# Substitutions in a minibinder against a DUF1491 family protein

The target was a DUF1491 family protein from Alphaproteobacteria.

Target sequence: MRLKTEIWVQALILRASHGGAMAMVFNRGDKDAGGCLVRVNTLDGSSSLFSPIFGPEGERIWQERVESGTDNQTIDGLIEKDLRIDPDLWVVEIEDRQGRHFLEETVKKFR

Starting minibinder: SREVIFTVEFRGYTAEVHARGVGRTGAVLEALPSEDMPADDRVAFMRFVRDHREEFRAAYEEATA

Structure prediction before any mutation:
């Protein structure tokens, strides 16, 4: 059984905080089953963006959506497109100069 | 932890920013666009909150001091 999305987001925020990174929620989605975009802002004008996808066994894994150093404006555009399709999507931003995402599931690199 | 709610007039909408203390890293900010904001205004509000995040955090610290 998967955690409700709101609870999972709260856990992510707490993990980031324990690691010394600050998190922000930029869009509150559906509390029970909303999808989540995770953005990691490296505080140099660029960010990473992670989206959930299905892994080989139907499990949730994360896909890095852009290569390292992608500017914040490009990331904003991707988020806007996703929100047009699904307004129940959570958007969480983690501020971390090391670029840590604090996700506990498999993360696929962009390439 | 204590929560502070800031009301923000943004592009003709009344939106909110919630601030809450978490651990040692300062306030976690949550941008709450109004229900009727379309995606482009929500992303603009997200950018506004990000650009002013230190002001929101400072206001939180002052309010909870």
């Amino acid at each position: 059984m998967r955690l409700k999305t709101e609870i999972w987001v709260q856990a992510l925020i707490l993990r980031a905080s324990h690691g010394g990174a600050m998190a922000m929620v930029f869009n509150r989605g559906d509390k029970d089953a909303g999808g989540c975009l995770v953005r990691v802002n490296t505080l140099d004008g660029s960010s990473s963006l992670f989206s959930p996808i299905f892994g080989p066994e139907g499990e949730r894994i994360w896909q890095e959506r852009v290569e390292s150093g992608t500017d914040n404006q490009t990331i904003d555009g991707l988020i806007e497109k996703d929100l047009r399709i699904d307004p129940d999507l959570w958007v969480v931003e983690i501020e971390d100069r090391q670029g840590r995402h604090f996700l506990e599931e498999t993360v696929k690199k962009f390439r | 932890s204590r929560e502070v709610i800031f009301t923000v007039e943004f592009r003709g909408y009344t939106a909110e920013v919630h601030a809450r203390g978490v651990g040692r890293t300062g306030a976690v900010l949550e941008a709450l666009p109004s229900e009727d904001m379309p995606a482009d205004d929500r992303v603009a509000f997200m950018r506004f909150v990000r650009d002013h995040r230190e002001e929101f955090r400072a206001a939180y610290e002052e309010a909870t001091a």

All structures and binding outcomes described here were computational predictions, not experimental measurements.

## S34->I

Binder S34 lay in a loop, without stable target contact. Versus the starting design, S34->I was predicted to bind better and became the incumbent. Isoleucine made no lasting contact either, but binder V22 now rested against target I13 and L14, suggesting an indirect benefit.

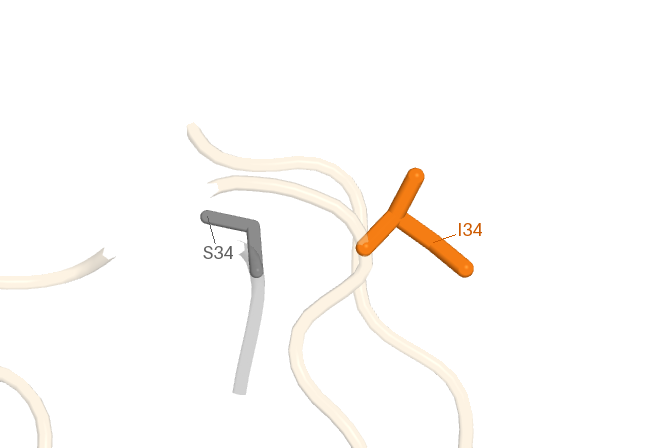
S34->I, with the old side chain gray and the new one orange; target residues, blue elsewhere, are too distant to appear. Here and below, any dashes link polar atoms that lie close in one sampled model; the text goes by what most predictions agree on, which may be fewer bonds.

## A31->L

A31, on the binder's third strand, shared a backbone hydrogen bond with target V25 and touched F26. The predicted effect of A31->L on binding was positive, and it was retained. Leucine kept both contacts. Binder R57 gained a hydrogen bond to the target A23 backbone, while binder M46 and V49 left target I79 and F26, respectively. These mixed changes did not clearly explain the gain.

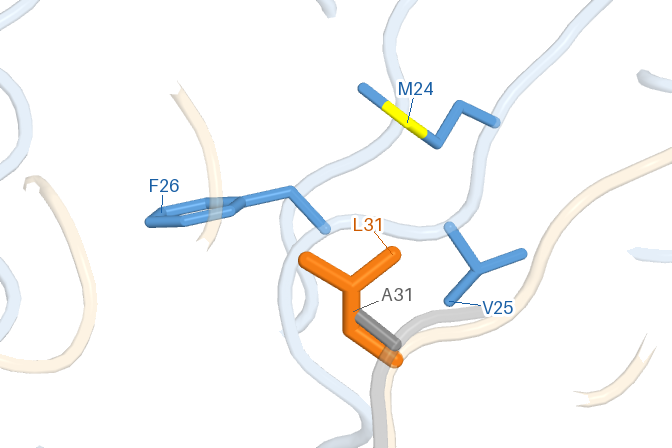
A31->L beside target M24, V25 and F26.

## L29->A/E30->R/L32->E/R50->K

Binder L29 touched target M24 and paired with the V25 backbone, while binder E30 and L32 met target R28 through a salt bridge and packing, respectively. The binder's helical R50 formed salt bridges with target D76 and E93. When all four substitutions were introduced, predicted binding weakened sharply. The mutant could not be placed reliably on the target. Charge reversal opposite target R28 and reduced hydrophobic packing were plausible but inseparable causes.

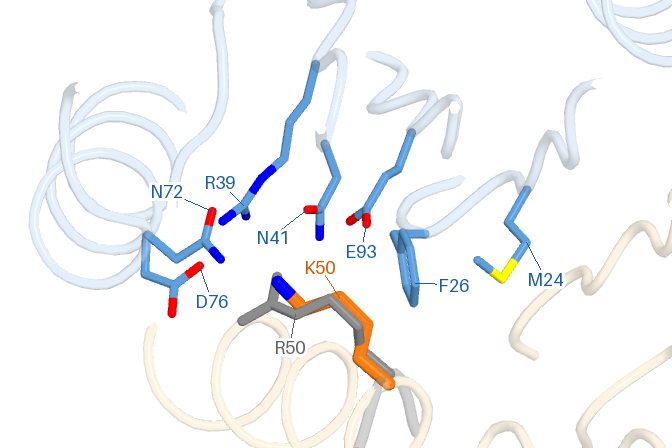
R50->K amid target residues including F26, R39, D76 and E93.

## V22->L/R24->E/V28->T/A39->D

On the binder's second strand, V22 touched target I13 and L14 and hydrogen-bonded through its backbone to S17. Binder V28 also met target I13, binder A39 faced target E80, L83 and R84, and the binder's loop residue R24 had no regular partner. This mutant was expected to bind far less avidly than the incumbent. L22 lost its contacts, T28 retained target I13, and D39 kept only target R84. Losing the position 22 contacts and placing an acid near target E80 may both have contributed.

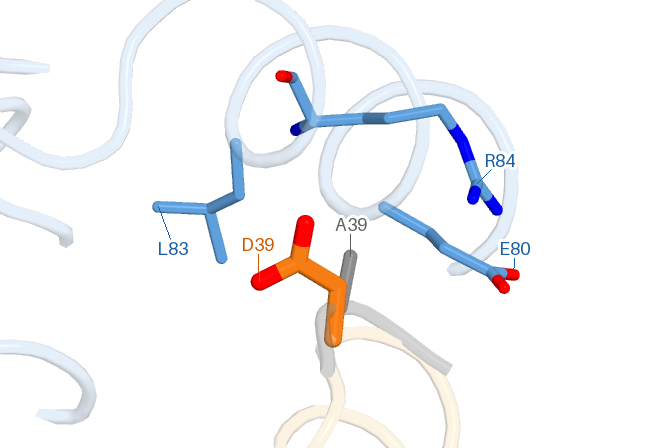
A39->D with target E80, L83 and R84.

## A27->V

A27, on the binder's third strand, only grazed target A23. In the prediction, A27->V destabilized the complex. Valine brushed target M22 and A23, but binder R57 lost its bonds to target A23 and E95, and binder L32 left target R28. In this background, the added bulk may have displaced more useful contacts.

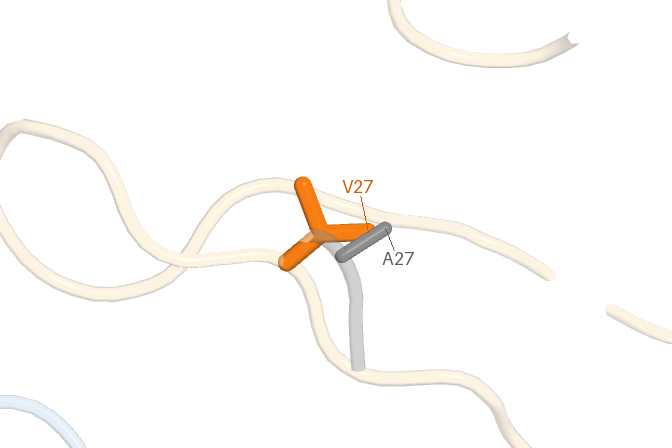
A27->V, with no target residue near enough to show.

## Y13->H/L29->F/L31->I/V43->F

Binder Y13 lacked a steady partner, L29 and L31 lay along target M24 to F26, and the binder's helical V43 touched target D76 and E80. Versus the incumbent, this mutant was predicted to bind worse. Strand pairing survived, and F29 also reached target M22. F43 shifted toward target L83 and R84, which binder A39 relinquished. Aromatic crowding may have outweighed new salt bridges nearby, although no substitution was isolated.

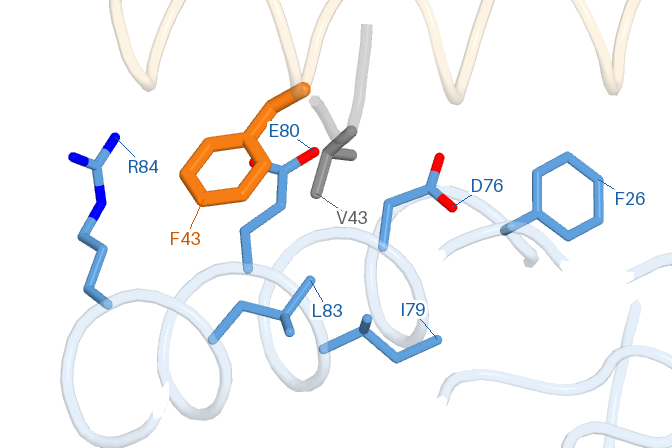
V43->F near target residues including D76, E80, L83 and R84.

## E30->Y

Binder E30 lay against target V25 and formed a salt bridge with R28. The computed effect of E30->Y on binding was strongly negative. Tyrosine preserved the packing but not the bridge, and the hydrogen bonds from binder V22 and R57 to target S17 and A23 disappeared. A negative charge opposite target R28 therefore appeared important.

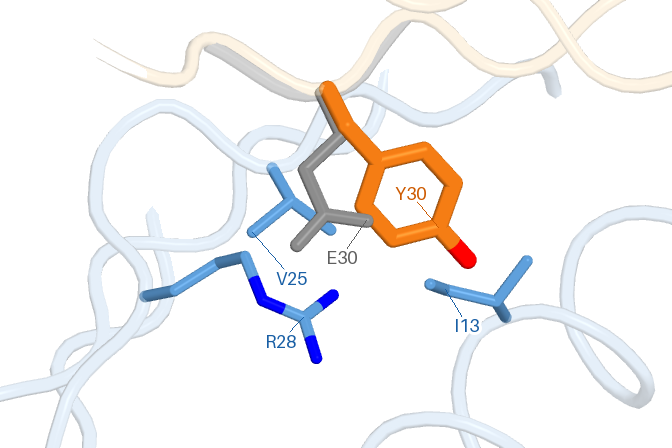
E30->Y with target I13, V25 and R28.

## E54->D

E54, in the binder's helix, had no persistent contact in the incumbent. With E54->D introduced, binding was expected to stay about the same, and the substitution was not kept. Aspartate likewise found no partner, so shortening the acid presumably mattered little.

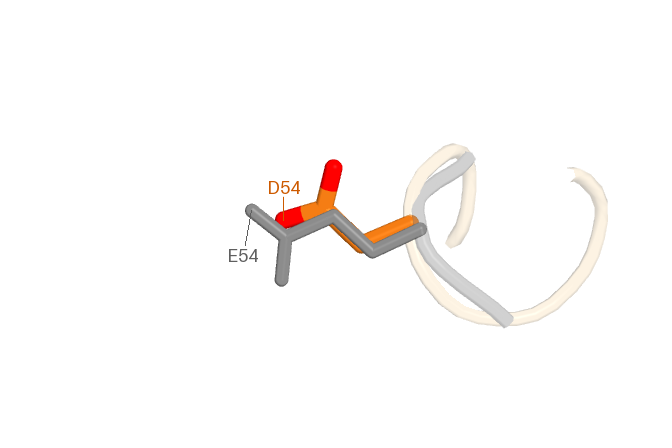
E54->D, with no target residue within drawing range.

## V22->L

Binder V22 sat against the target helix bearing I13, L14 and S17. The V22->L mutant was predicted to bind less avidly than the incumbent. Leucine touched all three residues but lost the backbone hydrogen bond to S17, perhaps because its longer side chain pushed the strand away.

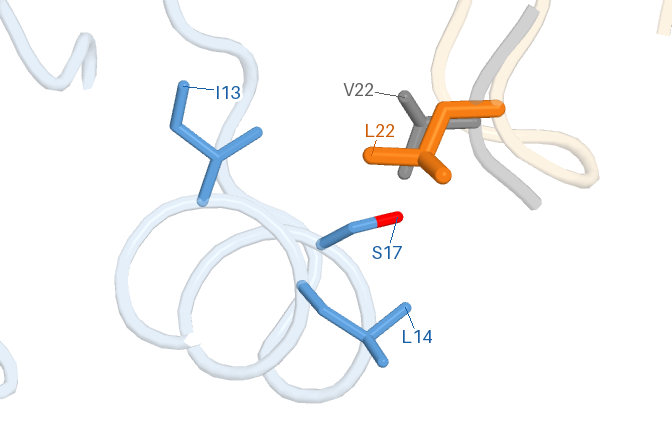
V22->L against target I13, L14 and S17.

## L31->A/L32->V/D40->E/E61->R

Binder L31 met target V25 and F26, and binder L32 met target R28. In the binder's helix, D40 lay near the like-charged target E80, while E61 was unengaged. Together, the substitutions were predicted to destabilize the complex. A31 retained its contacts and E40 pressed against target E80, but V32 no longer reached target R28. Hydrogen bonds to target S17 and A23 also vanished, leaving several possible causes.

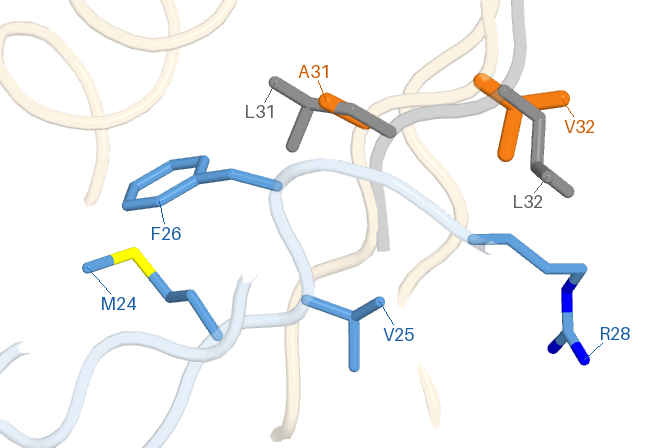
L31->A/L32->V alongside target M24, V25, F26 and R28.

## L31->A/D40->E/E61->R/A63->L

This mutant repeated three of those substitutions, spared binder L32, and replaced A63, a helical residue without regular target contact. Versus the incumbent, it was modelled as binding worse. Neither R61 nor L63 engaged the target, and the same hydrogen bonds were lost. This cast suspicion on the shared substitutions without singling one out.

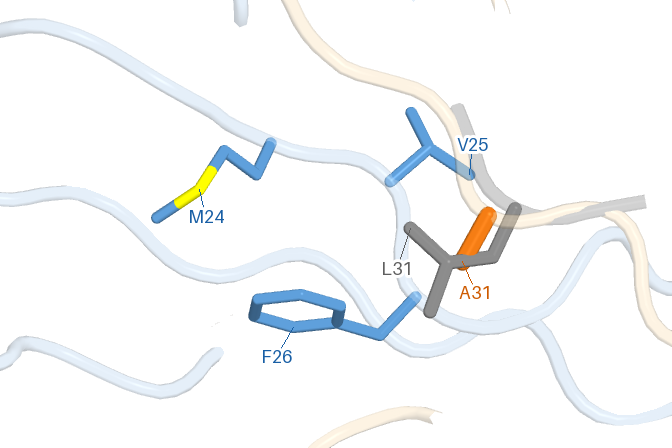
L31->A opposite target M24, V25 and F26.

## D40->G

Binder D40 placed its negative charge near target E80. The predicted effect of D40->G on binding was neutral, and the incumbent stood. Glycine removed the charge and scarcely reached E80. Either the repulsion was minor, or glycine's low helix propensity may have offset its relief.

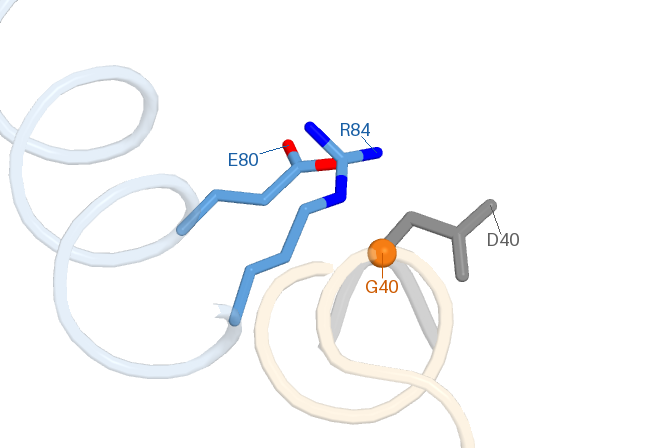
D40->G near target E80 and R84.

## A27->V/P33->N/D40->E/E61->R

Binder A27 grazed target A23 and binder D40 neighboured target E80, whereas the binder's loop P33 and helical E61 had no stable partners. When these substitutions were introduced, predicted binding improved, and the mutant became the incumbent. V27 and R61 lightly touched target M22, N33 remained unengaged, and E40 stayed near target E80. Binder M46 regained target I79. These modest changes left the improvement largely unexplained. Only P33->N had not appeared in a poorer mutant, hinting at a role for loop flexibility, but it was not tested alone.

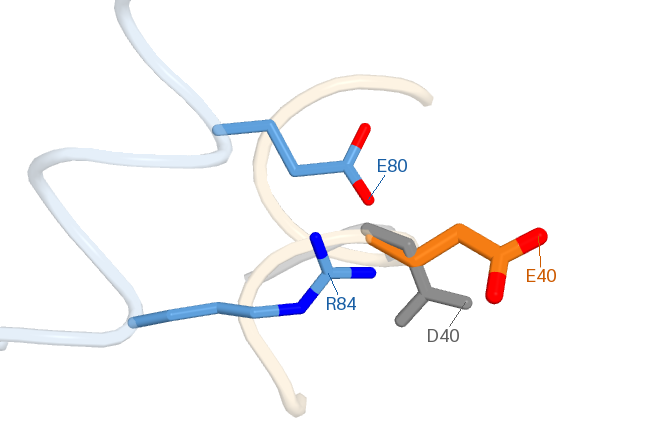
D40->E near target E80 and R84.

## L31->V

In the new incumbent, binder L31 still paired with target V25 and touched F26. The L31->V mutant was expected to bind about as well, and was not adopted. Valine maintained both contacts, and binder V49 reached target F26, possibly compensating for the smaller side chain. The hydrogen bond to target S17 was lost without evident cost.

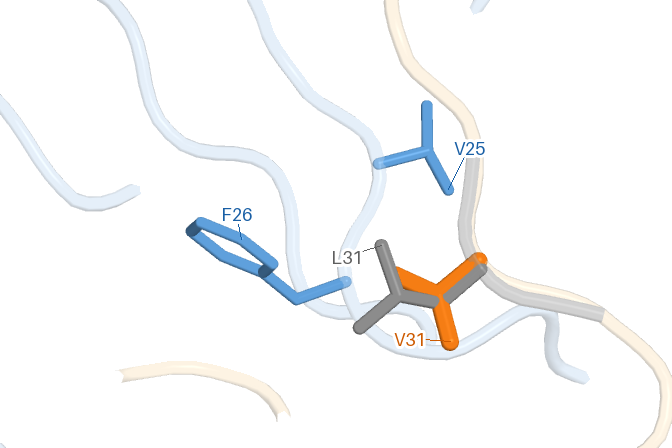
L31->V beside target V25 and F26.

## L31->A

Binder L31, against target V25 and F26, was next returned to alanine. In the prediction, L31->A left the stability of the complex essentially unchanged, and leucine stayed. Both contacts persisted, and binder V49 again met target F26. Leucine's earlier advantage apparently depended on the surrounding sequence.

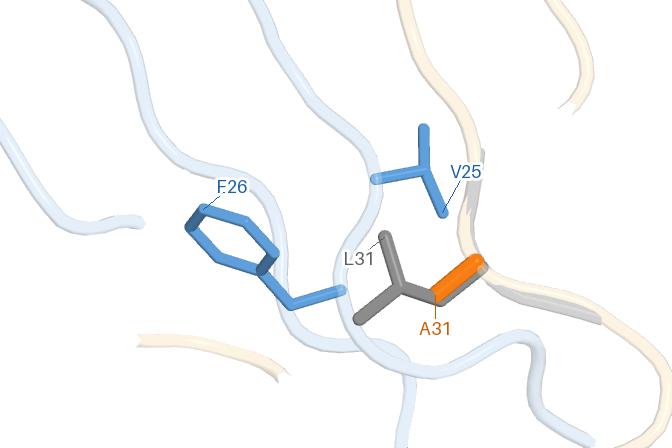
L31->A beside target V25 and F26.

## L29->E

Binder L29 leaned on target M24 and paired with the V25 backbone. Versus the incumbent, L29->E was predicted to bind worse. Glutamate kept both contacts and added a backbone hydrogen bond with target A23, but binder R50 lost target M24 and its salt bridge to E93. A carboxylate probably suited this nonpolar patch poorly and may have diverted R50.

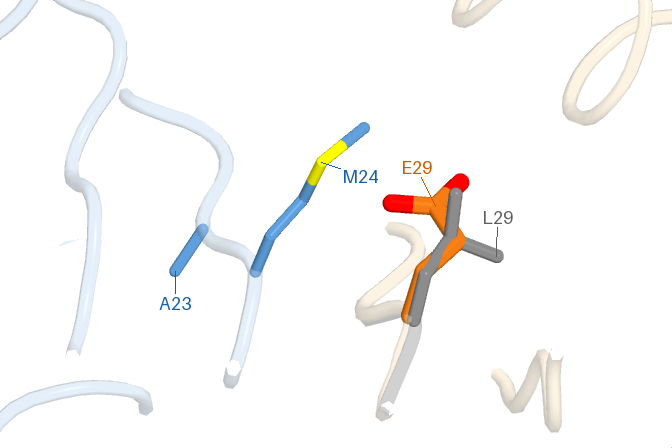
L29->E with target A23 and M24.

## V22->F

Binder V22 now touched target L14 and S17, with its backbone hydrogen bond intact. The computed effect of V22->F on binding was negative. Phenylalanine added contact with target I13 but, like leucine, forfeited the hydrogen bond, again suggesting limited room against this helix.

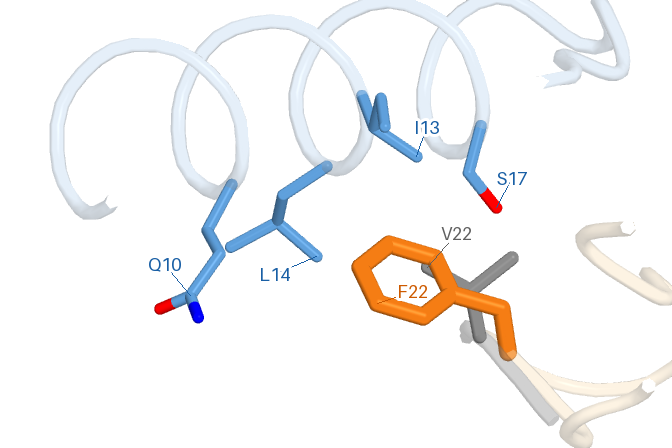
V22->F against target Q10, I13, L14 and S17.

## The resulting design and the target's preferences

The best design carried A27->V/A31->L/P33->N/S34->I/D40->E/E61->R. It had a confidently modelled interface and was predicted to bind far better than the starting design.

Final sequence: SREVIFTVEFRGYTAEVHARGVGRTGVVLELLNIEDMPAEDRVAFMRFVRDHREEFRAAYREATA

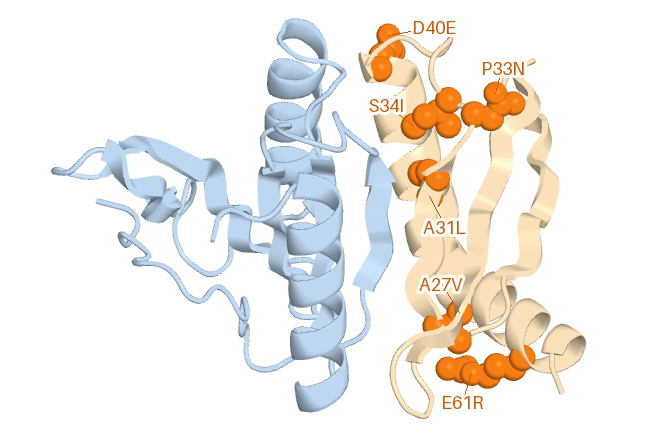
The final complex, with the target pale blue, the binder pale orange and the substituted side chains as orange spheres.

The predictions favored a binder strand paired with the target V25 backbone through positions 29 and 31. They preferred leucine at 29 against target M24 and glutamate at 30 opposite target R28. Position 31, against target F26, ultimately accepted leucine, valine or alanine, while position 22 preferred compact valine against target L14 and S17. Binder V28 and L32 supplied further packing against target I13 and R28.

The favored binder helix presented nonpolar A39, V43 and M46 to the target helix spanning D76 to R84, and arginines at 47, 50, 53 and 57 to the acidic target residues D76, E93 and E95. None of these binder positions was varied alone, so their roles were inferred from contacts.

The predictions disfavored enlarging binder position 22, placing an acid at 29 and losing the acid at 30. Less certainly, they also disfavored an acid at 39 or an aromatic ring at 43.